Interviewer: The target is serotonin N-acetyltransferase, from Laurasiatheria.

Target sequence: AAFISVLGTCPLYLDEVKHFLTLCPELSLGWFQEGCLVAFIIGSLWDQERLTQESLTLHRPGGHTAHLHVLAVHQACRRQGKGSTLMRRYLQHLGGQPAVSRAALMCEDRLVPFYQGFGFSPVGPCAITLGPLAFTELQCSMRGHASRRRNSGC

Starting binder: SLPKPPGAPDEDGEYIIDLRELIELVAERRGGSITPAEVRDELIEVIRRVLESLRRSGSSVFIN

Here is the predicted structure of the unmutated complex.
């Protein structure tokens, strides 16, 4: 059984995982049941308003945009709300990060309504492409999520 | 079957944790038999294998 990526395809390779988990593991969340990883998010910082191809591979420590690369849920755990729960927890976690003012991600058009449910808004076509695939870029301001989270347990 | 990073706590049932905290927790619980850097590297390998599998499977459908 394999994990399911909410972005439609996984944009990350081994070097990017190592880079982000070495430099900014606090921007990634894991959901564990009985010691087993059942869902996760990989994130990094970016120092521009919009995502670029370089934001897939580089962490910018002085950036104010959290780039969410992957939201993945194990196939055996589907239809239990784990993706939604993990996304809400991630945004609350980012709200506790003083340097972070915005979250950004890209997704296939069919997934835009899912992310709009968490306060993301489309900002236009994403500059990132993966082969022939094109994406919509979405952004969410952290100001609203800071007030939603009570600032404990991040 | 589900991936199980070595040393991840299983007696707590279910939890959500940032991966920096997880690395520190596992290293602390292992009492010096493994360093935080070693825990990080093992976690990287677990995540890498999952992402390789995702990439091979192609499109993904998320159901709430």

Designer: Every structure here is computed, and every verdict on binding is a prediction from a modelled interface, not a measurement.

Interviewer: The first mutant combines Ala8→Gly, Glu14→Met, Tyr15→Trp and Arg40→Tyr. What do the original residues touch?

Designer: On the target, loop residue Ala8 grazes Gly35, strand residues Glu14 and Tyr15 meet Trp31, Phe32, Gln33 and Lys82, and helical Arg40 rests on Leu21 and Thr22. Predicted affinity falls sharply. Met14 loses a salt bridge to Lys82 and a hydrogen bond to Trp31, while Trp15 keeps only its backbone bond to Phe32. A weakened strand may outweigh Tyr40's new hydrogen bonds, though no substitution is isolated.

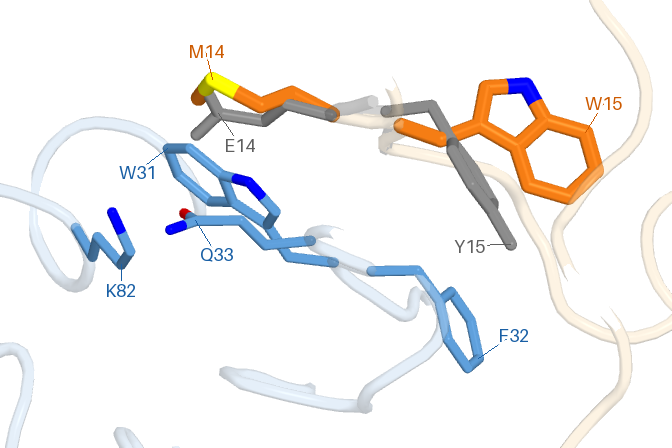
Glu14→Met and Tyr15→Trp beside target Trp31, Phe32, Gln33 and Lys82, with old side chains gray, new ones orange and target residues blue. Here and below, any dashes link polar atoms that lie close in one sampled model; the text goes by what most predictions agree on, which may be fewer bonds.

Interviewer: What about Lys4→Arg, Leu22→Ile, Val61→Pro and Phe62→His?

Designer: Lys4 lies against target Gly35 and Cys36, helical Leu22 against Phe32, and the two tail residues skim the area around Ile4. The mutant ranks about the same. Ile22 preserves the hydrophobic contact, Arg4 keeps Gly35, and His62 meets Gly8.

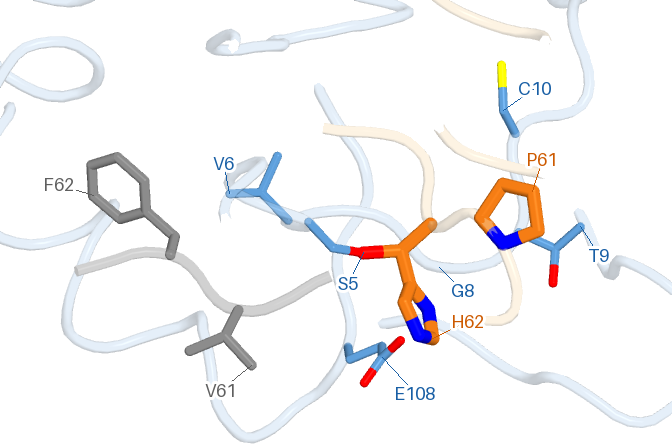
Phe62→His and Val61→Pro near target Val6 and Gly8, with the old binder overlaid on the new pose.

Interviewer: And Leu2→Ile, Tyr15→Phe, Val61→Pro and Ile63→Met?

Designer: Leu2 contacts target Cys36 and His74, Tyr15 lies on Phe32, Val61 brushes Ile4, and Ile63 has no stable partner. Predicted affinity holds steady. Phe15 retains the aromatic contact, Ile2 moves to Phe32 and Gly35, and Pro61 settles against Ile4.

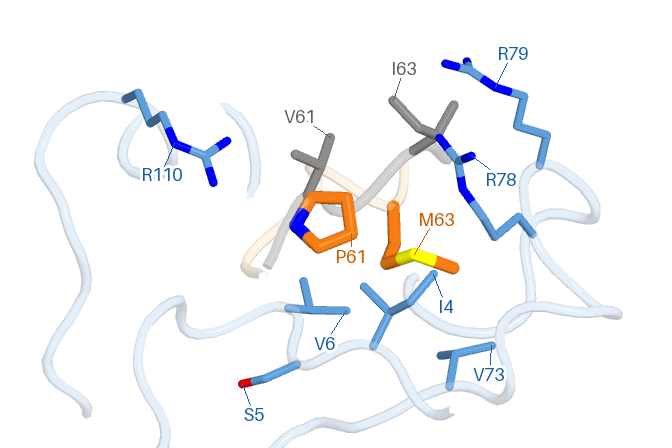
Ile63→Met and Val61→Pro near target Ile4, Arg78 and Arg79.

Interviewer: How does the binder take Gly13→Met, Glu14→Ser, Leu19→Tyr and Arg48→Tyr?

Designer: Gly13 bonds to the backbone of target Glu34, and Glu14 pairs with Lys82. In the helices, Leu19 nestles against Pro25, Ser28 and Leu29, and Arg48 against Leu14. The ranking hardly moves. Both tyrosines broaden their contacts, and Ser14 keeps the bond to Trp31 without the salt bridge, suggesting that bridge is dispensable.

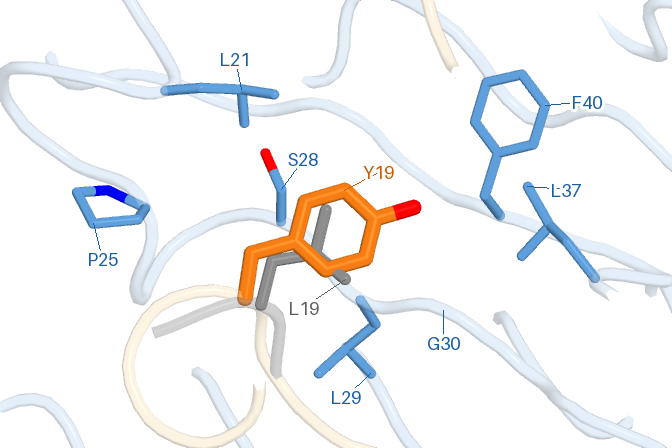
Leu19→Tyr among target Leu21, Pro25, Ser28, Leu29 and Gly30.

Interviewer: What does Leu2→Pro do alone?

Designer: It replaces the loop leucine touching target Cys36 and His74, and the modelled interface improves. Pro2 keeps His74 and exchanges Cys36 for Val38. Its ring restricts the backbone, which may steady the binder's N-terminus against this patch. This mutant becomes the template, the design that further substitutions build on.

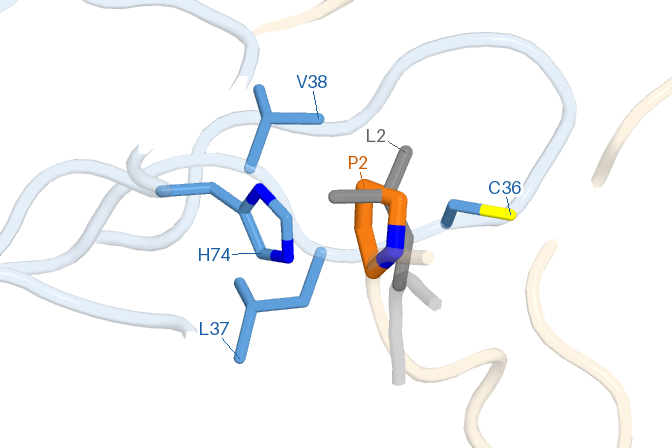
Leu2→Pro beside target Cys36, Val38 and His74.

Interviewer: Next come Lys4→Arg, Ile16→Lys, Asp18→Leu and Leu51→Ile.

Designer: Lys4 touches target Gly35 and Cys36, and Asp18 meets Glu26 and His93. Strand residue Ile16 lies against Trp31, Leu86 and Arg89, and helical Leu51 fills a hydrophobic patch around Phe40. This mutant ranks worse. Ile51 keeps the same partners, but Lys16 brings a positive charge close to Arg89. Repulsion is a plausible cause, though the other substitutions may contribute.

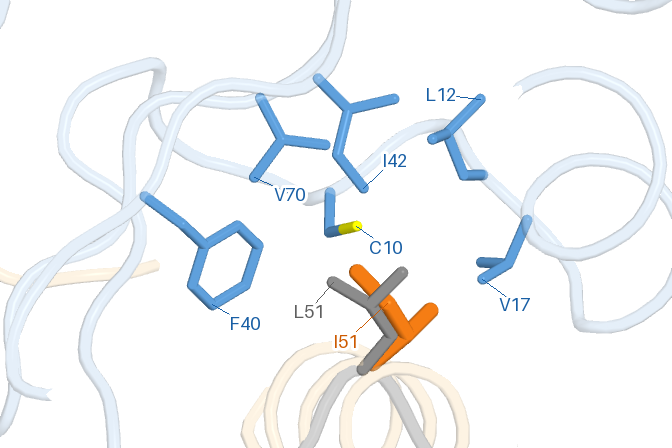
Leu51→Ile among target Cys10, Leu12, Val17, Phe40 and Val70.

Interviewer: What happens with Leu54→Met, Ser60→Gly, Phe62→Leu and Asn64→Ser?

Designer: Helical Leu54 covers target Phe3, Ile4 and Ser5. In the tail, Ser60 and Phe62 graze Ile4, and Asn64 hydrogen-bonds to Gly81 and Ser84. The modelled interaction is essentially unchanged. Met54 stays on Phe3, Leu62 meets Ile4 and Arg78, and Ser64 bonds to Gly83, apparently an even trade.

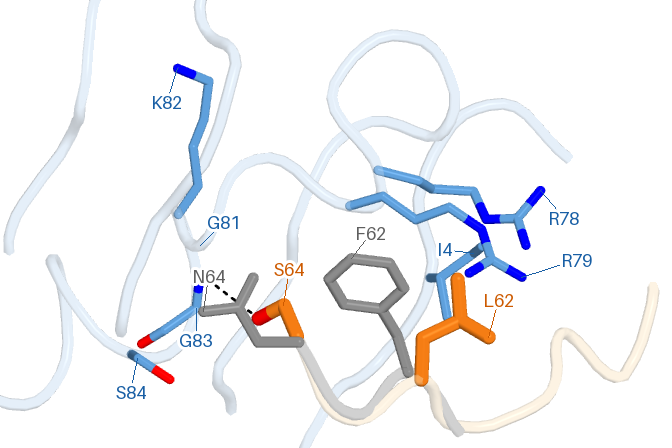
Asn64→Ser and Phe62→Leu near target Ile4, Arg78, Gly81 and Gly83.

Interviewer: And Val61→Pro by itself?

Designer: Val61 only skims target Ile4, Ser5 and Arg110. The mutant ranks level with the template. Pro61 is just as loosely engaged, near Ile4 and Arg78, so there is probably little contact to stabilize.

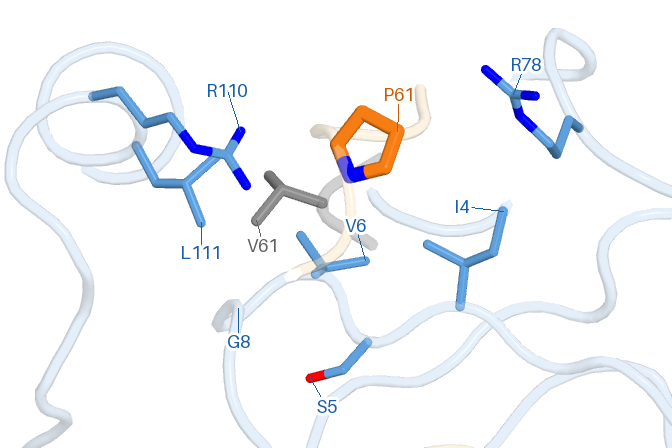
Val61→Pro near target Ile4, Ser5, Arg78 and Arg110.

Interviewer: What about Asp10→Thr?

Designer: Asp10 sits in a loop against target Glu34. Predicted affinity stays about where it was. Thr10 keeps that contact, and removing a negative charge beside the glutamate brings no evident benefit.

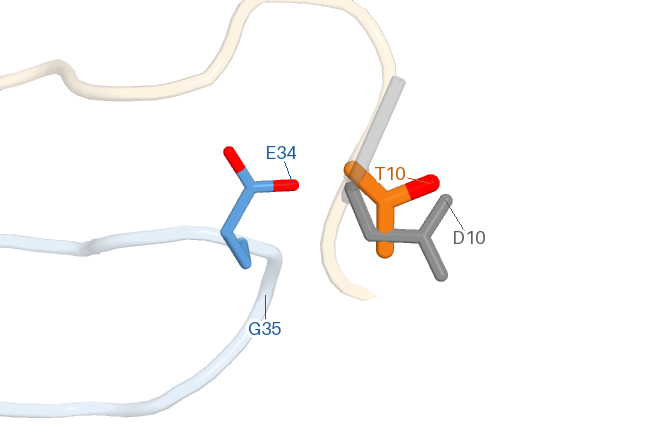
Asp10→Thr beside target Glu34 and Gly35.

Interviewer: Now take Pro5→Leu, Val46→Thr, Phe62→His and Asn64→Ile.

Designer: Pro5 touches target Phe32 and Leu37, helical Val46 has no lasting contact, Phe62 brushes Ile4 and Arg78, and Asn64 bonds to Gly81 and Ser84. The modelled interaction gets stronger, and the pose shifts. Leu5 gains a backbone bond to Gly35, and Thr46 reaches Leu37. His62 meets Leu71 and Phe114 and hydrogen-bonds to Tyr115, while Ile64 tucks among Leu68, His69, Leu105 and Tyr115. Both also form backbone bonds, to Leu71 and His69 respectively.

Anchoring the tail probably helps, but His62 came earlier in another combination without benefit, and no single substitution can be credited. All four carry forward in the new template.

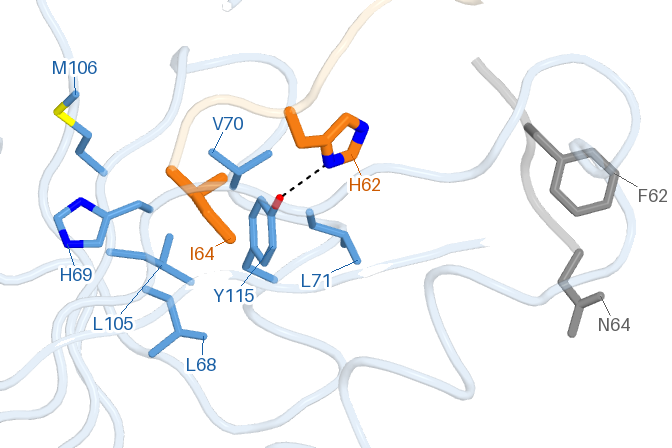
Asn64→Ile and Phe62→His beside target Leu68, His69, Leu71, Leu105 and Tyr115, with the old binder overlaid on the new pose.

Interviewer: From there, what do Lys4→Ala, Leu5→His, Glu14→Asp and Leu54→Glu do?

Designer: Lys4 and Leu5 hold the target's Phe32 to Cys36 stretch, Glu14 rests on Trp31 and Gln33, and Leu54 now contacts Val73 and Gln75. The modelled interface deteriorates badly. The pose changes, Ala4 and His5 lose steady contact, Pro2 leaves its patch, and Glu54 ends up by Ile4. Releasing the N-terminal loop probably costs more than Asp14's new hydrogen bonds return.

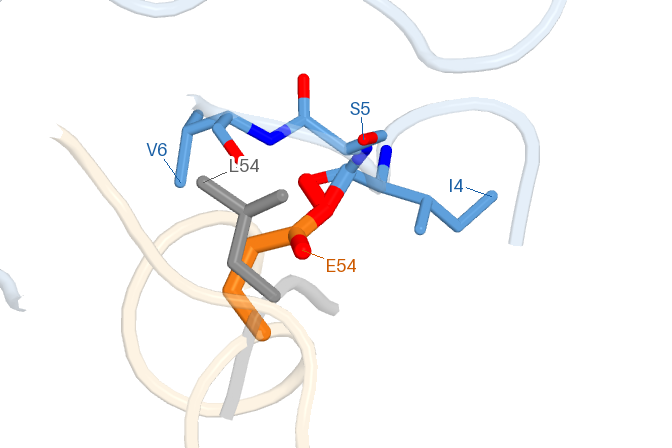
Leu54→Glu near target Ile4, Ser5 and Val6, with the old binder overlaid on the new pose.

Interviewer: And Tyr15→Phe alone?

Designer: Tyr15 lies on target Phe32 and bonds to its backbone. By the model, this mutant is less likely to bind. Phe15 preserves both interactions, so local contacts don't explain the result, although distant His62 loses its backbone bond to Leu71. The same substitution was tolerated in a combination on the starting design, so context may matter.

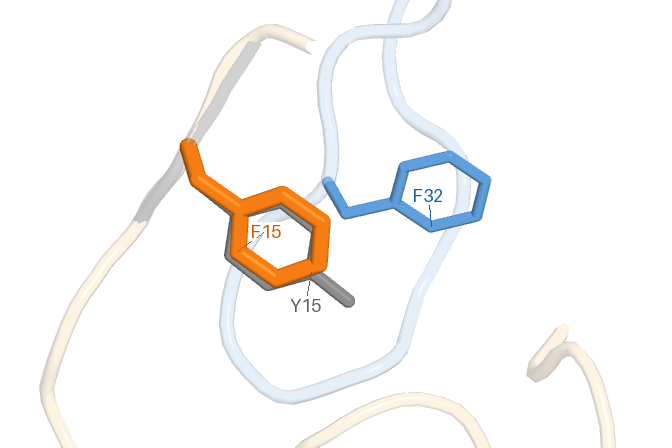
Tyr15→Phe beside target Phe32.

Interviewer: What about Ser1→Thr, Glu14→Gly, Leu19→Arg and Glu52→Asn?

Designer: Ser1's backbone bonds to target His74, Glu14 touches Trp31 and Gln33, Leu19 sits against Leu21, Ser28 and Leu29, and helical Glu52 has no steady partner. The mutant ranks far worse, and the model cannot place it reliably, so its contacts are unknown. Glycine might loosen the strand, and arginine might suit the leucines poorly, but both ideas are conjecture.

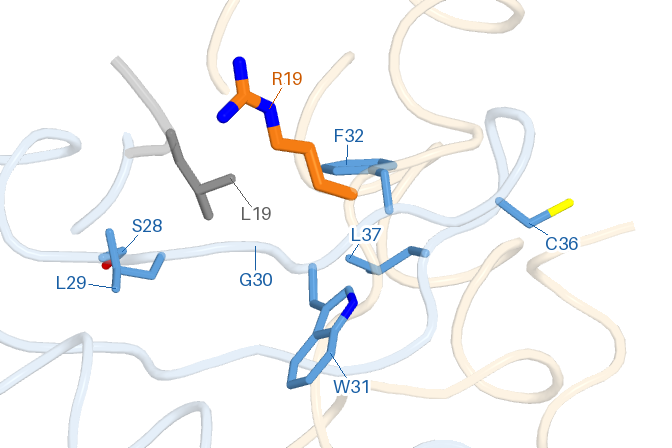
Leu19→Arg near target Ser28, Leu29 and Gly30, with the mutant overlaid on the template's pose.

Interviewer: How do Ile16→Pro, Asp41→Glu, Ile44→Leu and Leu54→Ser fare?

Designer: Ile16 contacts target Leu29, Trp31, Leu86 and Arg89. Along the second helix, Asp41 grazes Lys18, Ile44 leans on it, and Leu54 meets Val73 and Gln75. Predicted affinity falls. Glu41 gains a salt bridge to Lys18, but Ser54 hardly reaches Val73, and binder Gly13 and Tyr15 lose their backbone bonds to the target. Proline fits strands poorly, so Pro16 may be disrupting that pairing.

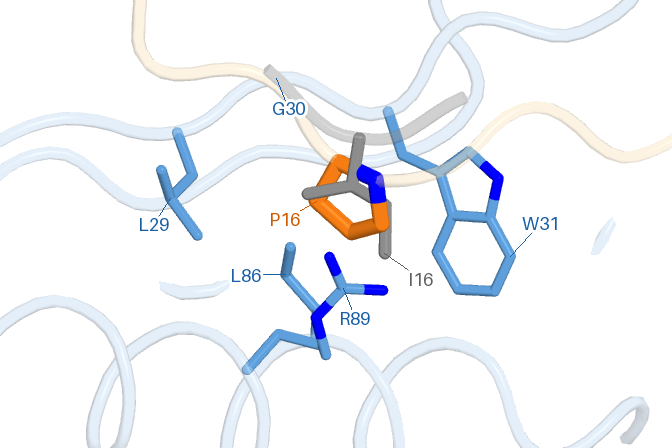
Ile16→Pro beside target Leu29, Trp31, Leu86 and Arg89.

Interviewer: What does Ile64→Tyr do?

Designer: Ile64 sits among target Leu68, His69, Leu105 and Tyr115, with a backbone bond to His69. The modelled interaction gets weaker. Tyr64 leaves that pocket and only brushes Arg79, Gln80 and Gly81. The ring is probably too bulky, which supports a role for isoleucine as an anchor.

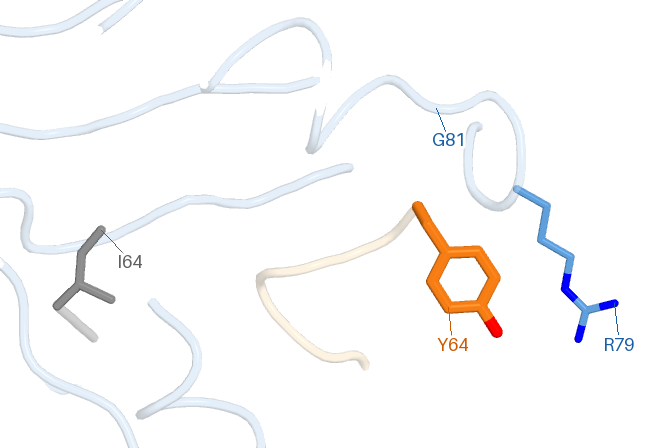
Ile64→Tyr near target Arg79 and Gly81, with the old binder overlaid on the new pose.

Interviewer: And Ala8→Ser, Ile16→Tyr, Asp41→Glu and Leu51→Ile?

Designer: Ala8 touches target Phe32 and Gly35, Ile16 occupies the patch by Leu29 and Trp31, Asp41 skims Lys18, and Leu51 rests on Phe40. By the model, binding becomes much less likely. The pose moves, Ser8 loses Phe32, Tyr16 trades Leu29 for Thr85, and binder Arg40 lets go of Leu21 and Thr22. Ile51 gains contacts and Glu41 forms no salt bridge. Tyrosine's bulk may displace the strand, but that is unconfirmed.

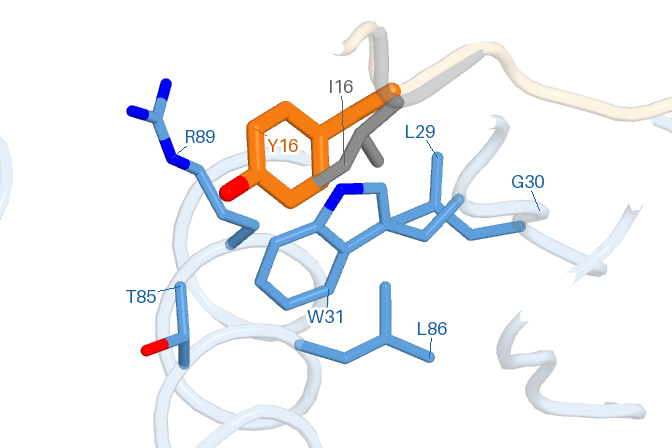
Ile16→Tyr beside target Leu29, Trp31, Thr85, Leu86 and Arg89.

Interviewer: Which design comes out best overall?

Designer: The template carrying Leu2→Pro, Pro5→Leu, Val46→Thr, Phe62→His and Asn64→Ile. It ranks far better than the start, with a confidently predicted interface.

Final binder: SPPKLPGAPDEDGEYIIDLRELIELVAERRGGSITPAEVRDELIETIRRVLESLRRSGSSVHII

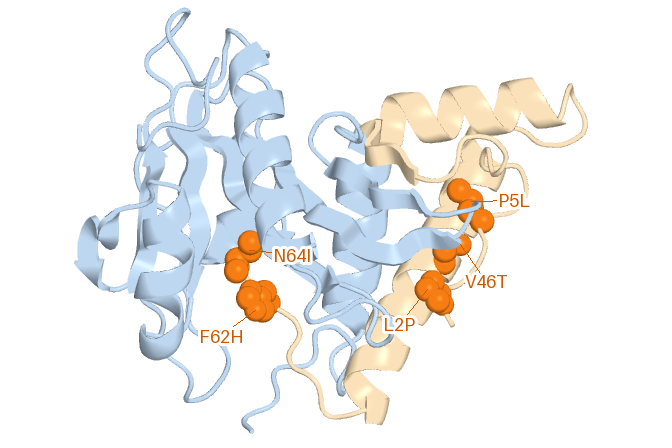
The whole final complex, with the target pale blue, the binder pale orange and side chains that differ from the start as orange spheres.

Interviewer: So what does this target want from a binder?

Designer: The predictions favor a strand paired with the backbone of target Gly30, Phe32 and Glu34, with binder Tyr15 on Phe32 and a compact hydrophobe, Ile16, between Leu29, Trp31, Leu86 and Arg89. In the helices, hydrophobic Leu19, Ile47 and Leu51 cover target Leu29, Val17 and Phe40, and Leu54 meets Val73.

They also favor securing both ends. Binder Pro2 sits against target Val38 and His74, Lys4 and Leu5 bond to the Glu34 loop, His62 offers a hydrogen bond to Tyr115, and aliphatic Ile64 fits beside Leu68 and Leu105.

They disfavor phenylalanine at binder position 15 in this design, and tyrosine at 64. Lysine, proline or tyrosine at 16, arginine at 19, and polar residues at 54 also look best avoided, though that evidence comes only from combined substitutions.